# Editing a minibinder against a DUF4265 domain-containing protein

Target, a DUF4265 domain-containing protein from Actinomycetes: MAVVSRHHASESELPPPGHVGLLAGTGPSGRLVHEEVPAKRLADGAYQLTATPALVRGCAAGDIVQLTADGGFQVTSRDGNVAIQAFVDTEFTAGEIQHLTAAFEPLAGVVEAPTHRRFLVVTVPVRAGFEAIEAAMANWHAAVPTADWSFGNVFADDGTPLNWWHTG

Starting binder: EITVASDDGGVDFLFRFEGDTLSVRINFNGDELEEEYEELLEEEASLSDEELEEAEELAEEGLRDVFELMRFDFRFFYRRYFRRFFR

This is the structural model for those sequences.
């Protein structure tokens, strides 16, 4: 269901204030899909993300990104947060969301869900440790086996580890 | 350029279509999109039946692009790398 507005004869619009448009990928329609991610624009033209993206991979809340000439972006500074996205074909129940929220509370993780609850975003400090993070996700997934989930910023697009957590 | 919001019990997505580019803003726990949604409702009242039909087709395409992109990424990374890398 959709509510629509048509804008005539306007120039390309920049993302709304307090957001940055980041390339997420190409959809089945062939369109380049950009997610408008909450961010603060910095004096040098980079952006510090204030939320973890739902679609865009490779970054998380607190990271600083620079838009690149090829239409993508590069993370220039990482703030130590692991991103997780989860998706279900129908809708997560309030109980399923609460279960995940409670699981991440002792890890200082934050769970965000849109109004229709078809997907979730988790932001969790890497200092919580991958063993604890994976255990929380595995326990939750056992209760929600219809969901798919993955790390958003642990692997590059080619599947190689990004390894930013080893240096800090 | 067409701006479309999903409306299925709340506003989750604001889609902006421009040529071969789709920009999407997703509403989490906040409601800045609610103000934009109200503006869209006012503008929607001025659209012809043909413009409304076009917009509904674009909204369906936008939802398909977003959800299929999300499913592709999750399945690809989950199945190929998760078990091997962290076990």
């Amino acid at each position: 269901m959709a509510v629509v507005s048509r804008h005539h004869a306007s120039e390309s619009e920049l993302p709304p204030p307090g957001h940055v448009g980041l390339l997420a990928g190409t959809g089945p329609s062939g369109r380049l899909v950009h997610e408008e991610v909450p961010a603060k624009r910095l004096a040098d033209g980079a952006y510090q993300l204030t939320a973890t993206p739902a679609l865009v991979r490779g970054c998380a809340a607190g990271d600083i990104v620079q838009l690149t000439a090829d239409g993508g972006f590069q993370v220039t500074s990482r703030d130590g947060n692991v991103a997780i996205q989860a998706f279900v074909d129908t809708e997560f129940t309030a109980g399923e969301i609460q279960h995940l929220t409670a699981a991440f509370e002792p890890l200082a993780g934050v769970v965000e869900a849109p109004t229709h609850r078809r997907f979730l975003v988790v932001t969790v400090p890497v200092r919580a440790g991958f063993e604890a993070i994976e255990a929380a996700m595995a326990n939750w997934h056992a209760a929600v086996p219809t969901a798919d989930w993955s790390f958003g910023n642990v692997f590059a697009d080619d599947g190689t580890p990004l390894n930013w957590w080893h240096t800090g | 350029e067409i701006t479309v919001a999903s409306d299925d019990g709340g506003v989750d997505f604001l889609f902006r279509f421009e040529g071969d580019t789709l920009s999407v803003r997703i509403n989490f726990n906040g409601d800045e999109l609610e103000e934009e949604y109200e503006e869209l409702l006012e503008e929607e009242a001025s659209l012809s039946d043909e413009e409304l039909e076009e917009a509904e087709e674009l909204a369906e395409e936008g939802l398909r692009d977003v959800f299929e992109l999300m499913r592709f990424d999750f399945r690809f990374f989950y199945r190929r790398y998760f078990r091997r890398f962290f076990r």

All structures and binding effects described here were predicted by computation rather than measured.

## 1. S23F/E44Q/L47M

In the starting binder, strand residue S23 lay against target E36, while E44 and L47 touched target V3 and V4, respectively. The modelled interaction got stronger, and all three edits were carried forward.

F23 covered target H34 as well as E36, Q44 hydrogen-bonded to the target's V3 backbone, and M47 met target S5. The binder's first strand also shifted its pairing with the target's N-terminus. Broader packing may have helped, though no edit was tested alone.

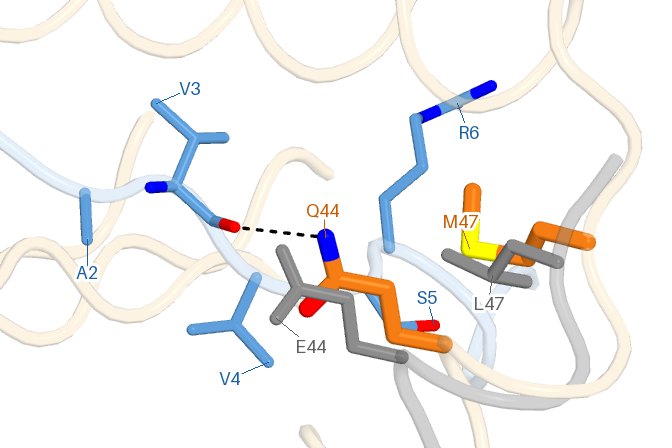
E44Q and L47M beside target V3, V4 and S5, with old side chains gray, new ones orange and target residues blue. Dashes in these pictures mark polar contacts in a single prediction; the text goes by what most predictions agree on, which may be fewer bonds.

## 2. F13Q/T21N/E61D/L69E

Binder F13 touched target H116, T21 touched H34, E61 formed a salt bridge with R31, and L69 packed against A24, G25 and V33. This candidate underperformed the best design so far in silico.

N21 gained a hydrogen bond to target H34, but Q13 and E69 made only glancing contact. D61 lost the salt bridge, plausibly because aspartate is shorter.

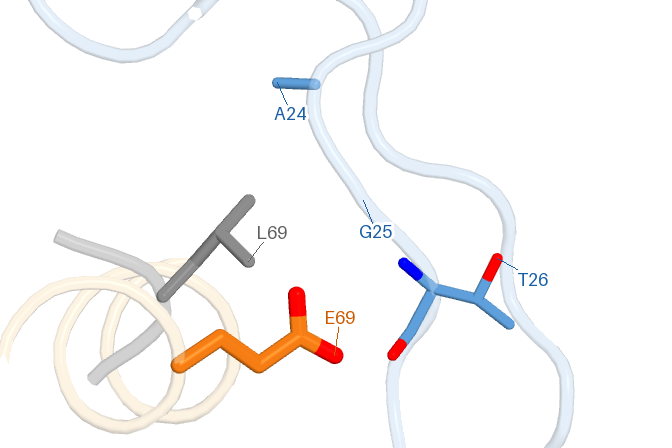
L69E near target A24, G25 and T26, with the old binder superimposed on the new pose.

## 3. V24K/L69S/F85I

Binder V24 paired through its backbone with target H34 and E36, L69 covered G25 and V33, and F85 rested on F130 and F155. Together, the edits were expected to hurt badly.

No reliable binding pose emerged. Lost hydrophobic packing or a new charge in the pairing strand could be responsible.

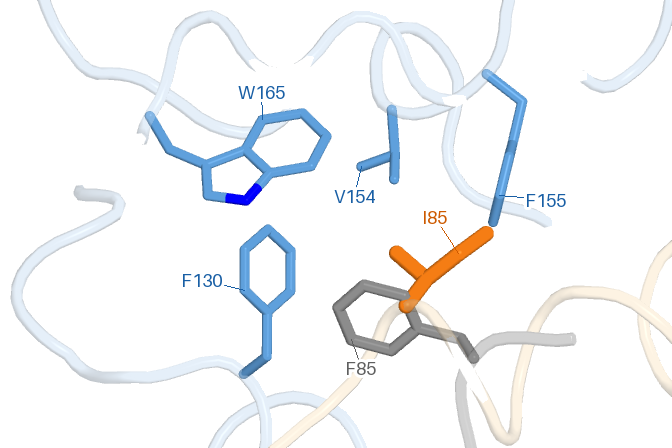
F85I near target F130 and F155, with the candidate overlaid on the earlier design's pose.

## 4. L22Y/R25H/L58A

Binder L22 touched target R31 and made backbone hydrogen bonds with L32 and H34. R25 lay against target P16, H19 and E36, while L58 grazed R31. The candidate fared far worse in silico.

It could not be placed confidently on the target, so no contacts explain the result.

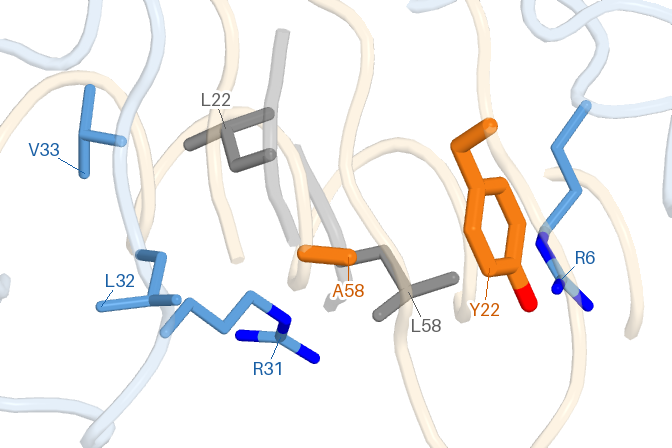
L22Y and L58A near target R31, L32 and V33, with the candidate overlaid on the earlier design's pose.

## 5. I2W/E43S/Y81D

Binder I2 paired with the backbone of target S5, E43 brushed S5 and H8, and Y81 packed against F155. The modelled interaction was essentially unchanged, and the edits were left behind.

W2 leaned on target S5, S43 stayed marginal and D81 had no stable partner. The ring at binder position 81 seemed dispensable in this combination.

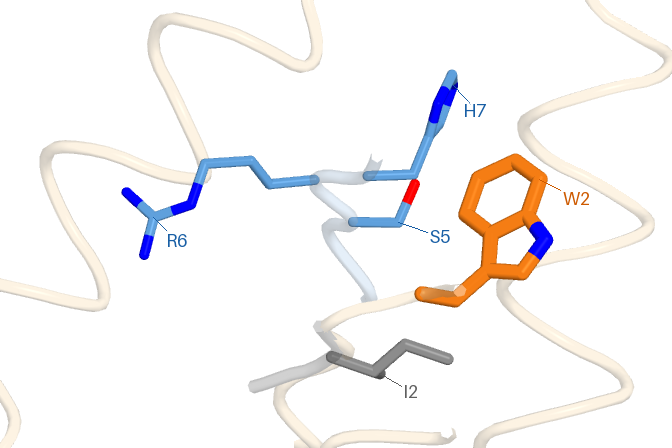
I2W near target S5, R6 and H7, with the old binder superimposed on the new pose.

## 6. F17E/L40M/E61K

Binder F17 and E61 both engaged target R31, by packing and a salt bridge respectively, while L40 touched V4 and S5. These edits weakened the modelled interaction.

M40 also reached target V3, and E17 formed its own salt bridge with R31. K61, now sharing that arginine's charge, hardly touched it. The new ion pair apparently did not make up for the lost ring and original bridge.

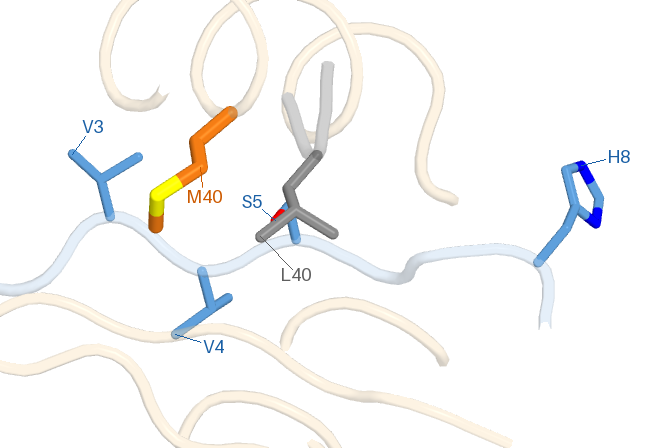
L40M beside target V3, V4 and S5.

## 7. I2H/D12H/L41Y/L63M

Binder D12 hydrogen-bonded to target T115 and H116. At the target's N-terminus, binder I2, L41 and L63 met S5, V4 and M1, respectively. The candidate performed comparably in silico and was not kept.

H12 preserved the hydrogen bonds, while the other edited residues lost steady contact. The binder's first strand regained much of its starting pairing, suggesting that the target's tail can settle in several ways.

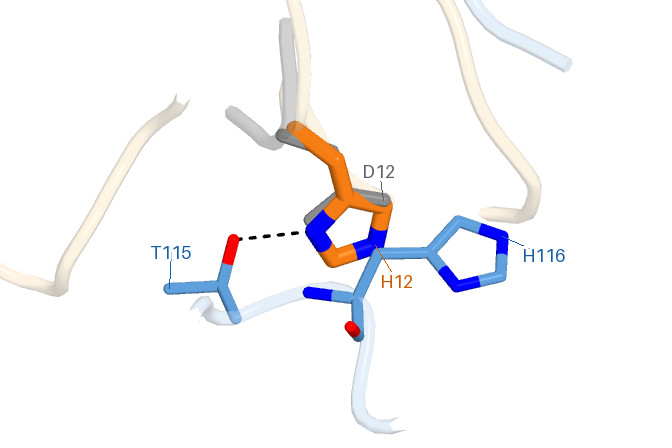
D12H beside target T115 and H116.

## 8. L22V/F28A/F74M/F86I

Binder L22 paired with target L32 and H34, F28 packed against E112, A113, P114 and V121, F74 covered Q85, A86 and F87, and F86 touched E134. The edits were expected to make little difference and were not adopted.

V22 kept the pairing, A28 made a backbone hydrogen bond with target A113, and I86 lost contact. M74 additionally reached target D148 and W149. Either the three phenylalanines were dispensable or gains offset losses.

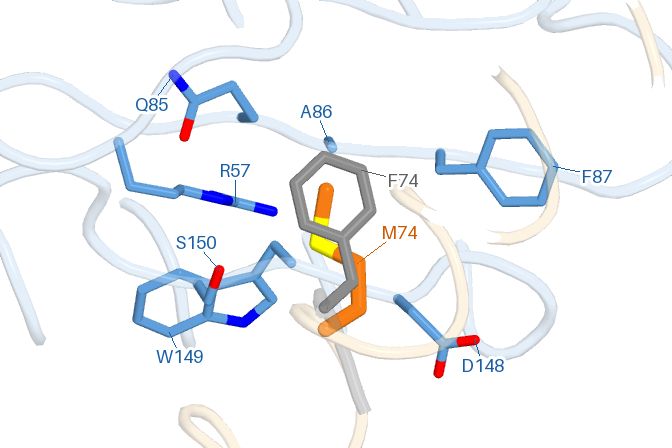
F74M among target Q85, F87, D148 and W149.

## 9. R25M/F28M/F77L

Binder R25 touched target P16, H19 and E36, F28 sat against E112 to P114 and V121, and F77 met R57 and D157. Predicted binding held level, so the best design so far stood.

M25 retained target H19 and E36, M28 added A54 and F119, and L77 merely grazed S150. Since alanine had also been accommodated, binder position 28 appeared permissive.

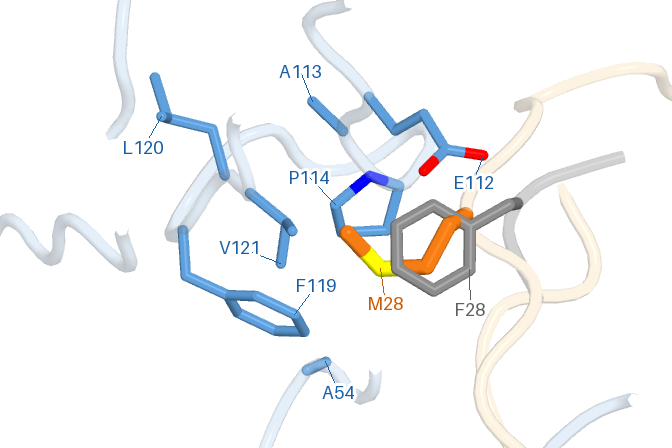
F28M among target A54, P114, F119 and V121.

## 10. M47I/R71N/F74Y

Binder M47 touched target S5, R71 packed on F87 and formed a salt bridge with D89, and F74 covered Q85 to F87. The modelled interaction got weaker.

I47 scarcely reached target S5, N71 kept F87 but lost the bridge, and Y74 retained only Q85. Tyrosine's added hydroxyl may have fitted poorly, though the losses could not be separated.

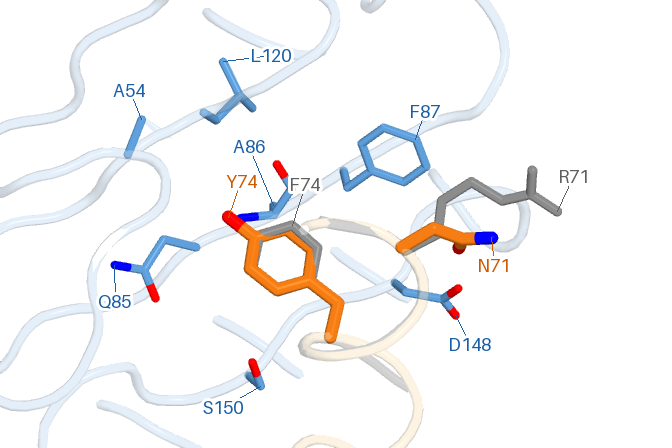
F74Y and R71N near target Q85, A86 and F87.

## 11. E18Y/L22E/F74A

Binder E18 touched target E13, L22 lay against R31 while pairing with L32 and H34, and F74 covered Q85 to F87. In silico, this candidate was on a par with the best design so far, which remained in place.

Y18 hydrogen-bonded to the target's S12 backbone, and A74 touched D148. Like valine, E22 preserved the strand pairing, which depends on backbone atoms and probably mattered more than side-chain polarity.

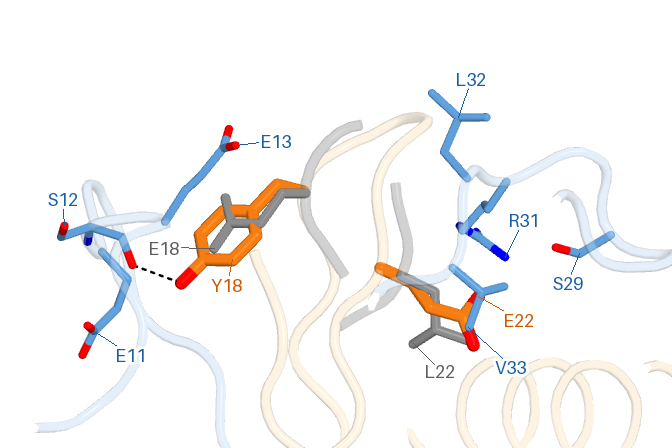
L22E and E18Y near target S12, E13, R31 and V33.

## 12. D20N/R71E/D73N/F74T

Binder D20 paired with target L32, R71 met F87 and D89, D73 touched R57, and F74 covered Q85 to F87. The candidate outperformed the best design so far in silico, and all four edits were carried forward.

N20 added a hydrogen bond to the target's G30 backbone, and N73 bonded to its L55 backbone and to S150. Unlike aspartate, asparagine has a side chain that can donate to backbone carbonyls, a plausible advantage. T74 extended its contacts to target D148 and W149, although methionine had done likewise without a net gain. E71 kept target F87 but faced the like-charged D89, so the old salt bridge was evidently not essential.

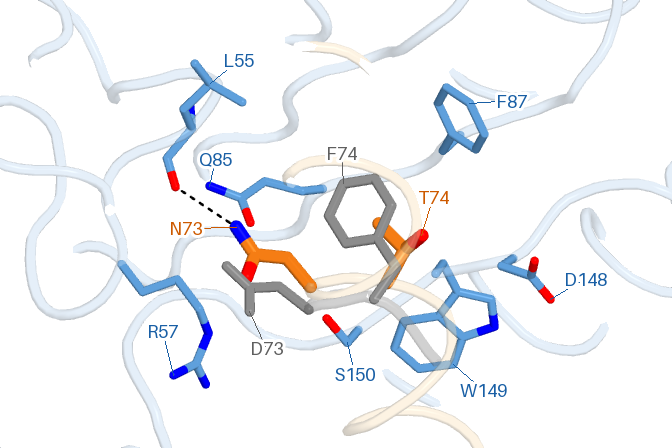
F74T and D73N among target L55, R57, F87, W149 and S150.

## 13. F17M/G30S/F85R

Binder F17 packed against target R31, G30 grazed T115, and F85 rested on F155. The modelled interaction became much weaker.

M17 and S30 kept similar contacts, whereas R85 had no steady partner. Both replacements of F85 came in strongly disfavored candidates, hinting that its aromatic packing mattered. Losing the F17 ring may also have contributed.

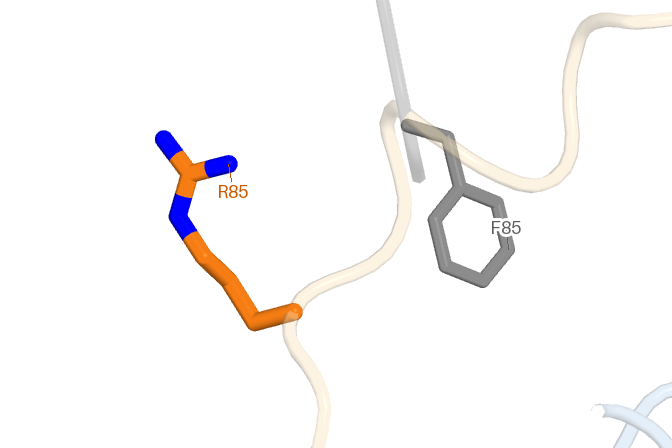
F85R, with the old binder superimposed on the new pose and no target residue near enough to show.

## 14. N27R/L40V/A55D/L69Y

Binder N27 hydrogen-bonded to target T115, and L69 packed against G25 and V33. L40 and A55 only brushed the target's N-terminus. This combination was expected to hurt severely.

V40 and D55 gained contact with that tail, but R27 lost target T115. Y69 bonded to the target's A24 backbone and left V33, while nearby binder D65 lost target G27 and P28. Every candidate replacing L69 underperformed, suggesting that leucine's size and nonpolar surface suited this site.

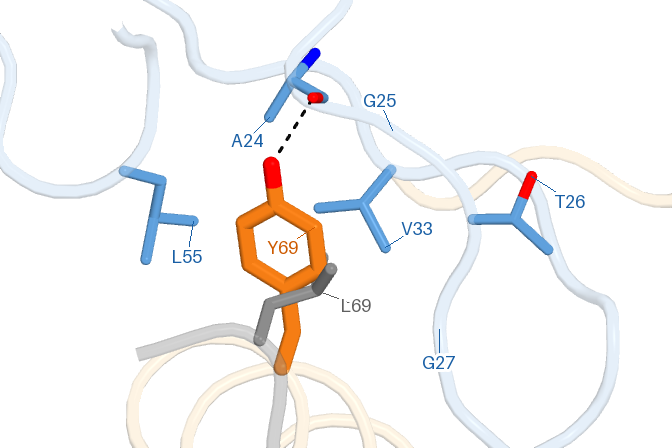
L69Y near target A24, G25, V33 and L55.

## 15. T21E/E43A/Y78F

Binder T21 touched target H34, E43 hydrogen-bonded to H7, and Y78 packed against W149. The modelled interaction stayed about the same, and the edits were dropped.

E21 hydrogen-bonded to target H34, while A43 lost contact. F78 still packed on target W149, suggesting that the tyrosine hydroxyl was unnecessary.

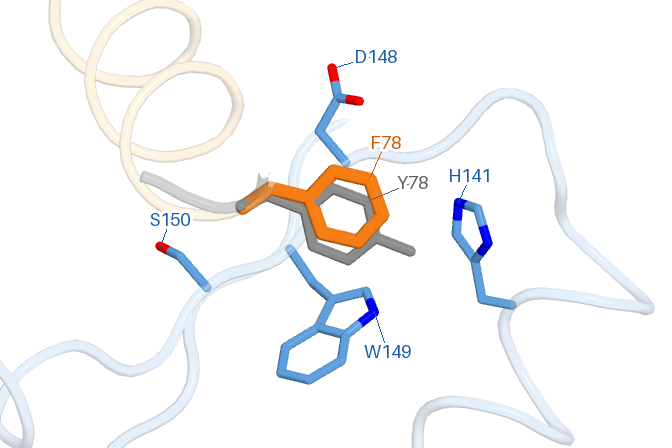
Y78F near target D148, W149 and S150.

## What the target wants from a binder

Candidate 12, carrying D20N/S23F/E44Q/L47M/R71E/D73N/F74T, was the best overall and outperformed the start in silico, with a confidently predicted interface.

Final binder: EITVASDDGGVDFLFRFEGNTLFVRINFNGDELEEEYEELLEEQASMSDEELEEAEELAEEGLRDVFELMEFNTRFFYRRYFRRFFR

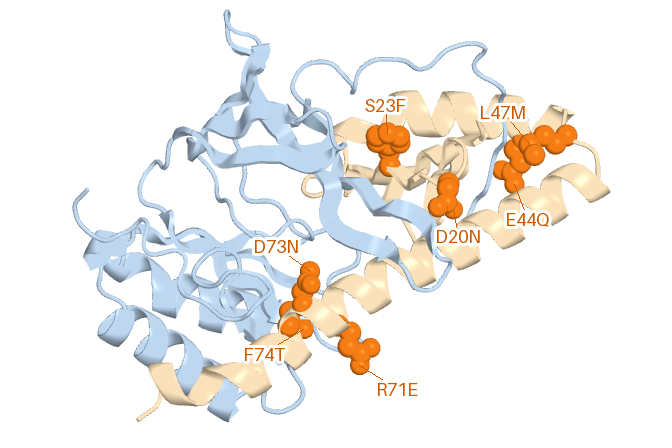
The final complex, with the target pale blue, the binder pale orange and side chains that differ from the start as orange spheres.

The predictions favor a binder strand, through positions 20 to 24, that pairs with target L32, H34 and E36, with F23 lying over H34 and E36. They also favor a long helix that places leucine at 69 against target G25 and V33, and phenylalanine at 85 against F155. Target R31 appears best served by binder F17 and E61, and target T115 by hydrogen bonds from binder positions 12 and 27. The favored combination also put asparagines at 20 and 73 beside target backbone carbonyls, and a compact threonine at 74 near target F87 and W149.

Binder positions 22 and 28 accepted varied side chains, and contacts with the target's N-terminus often rearranged. The predictions argue against replacing binder F17, L69 or F85, shortening E61 or reversing its charge, and placing tyrosine at 22 or 74. Because edits always came in groups, each of these preferences remains an inference.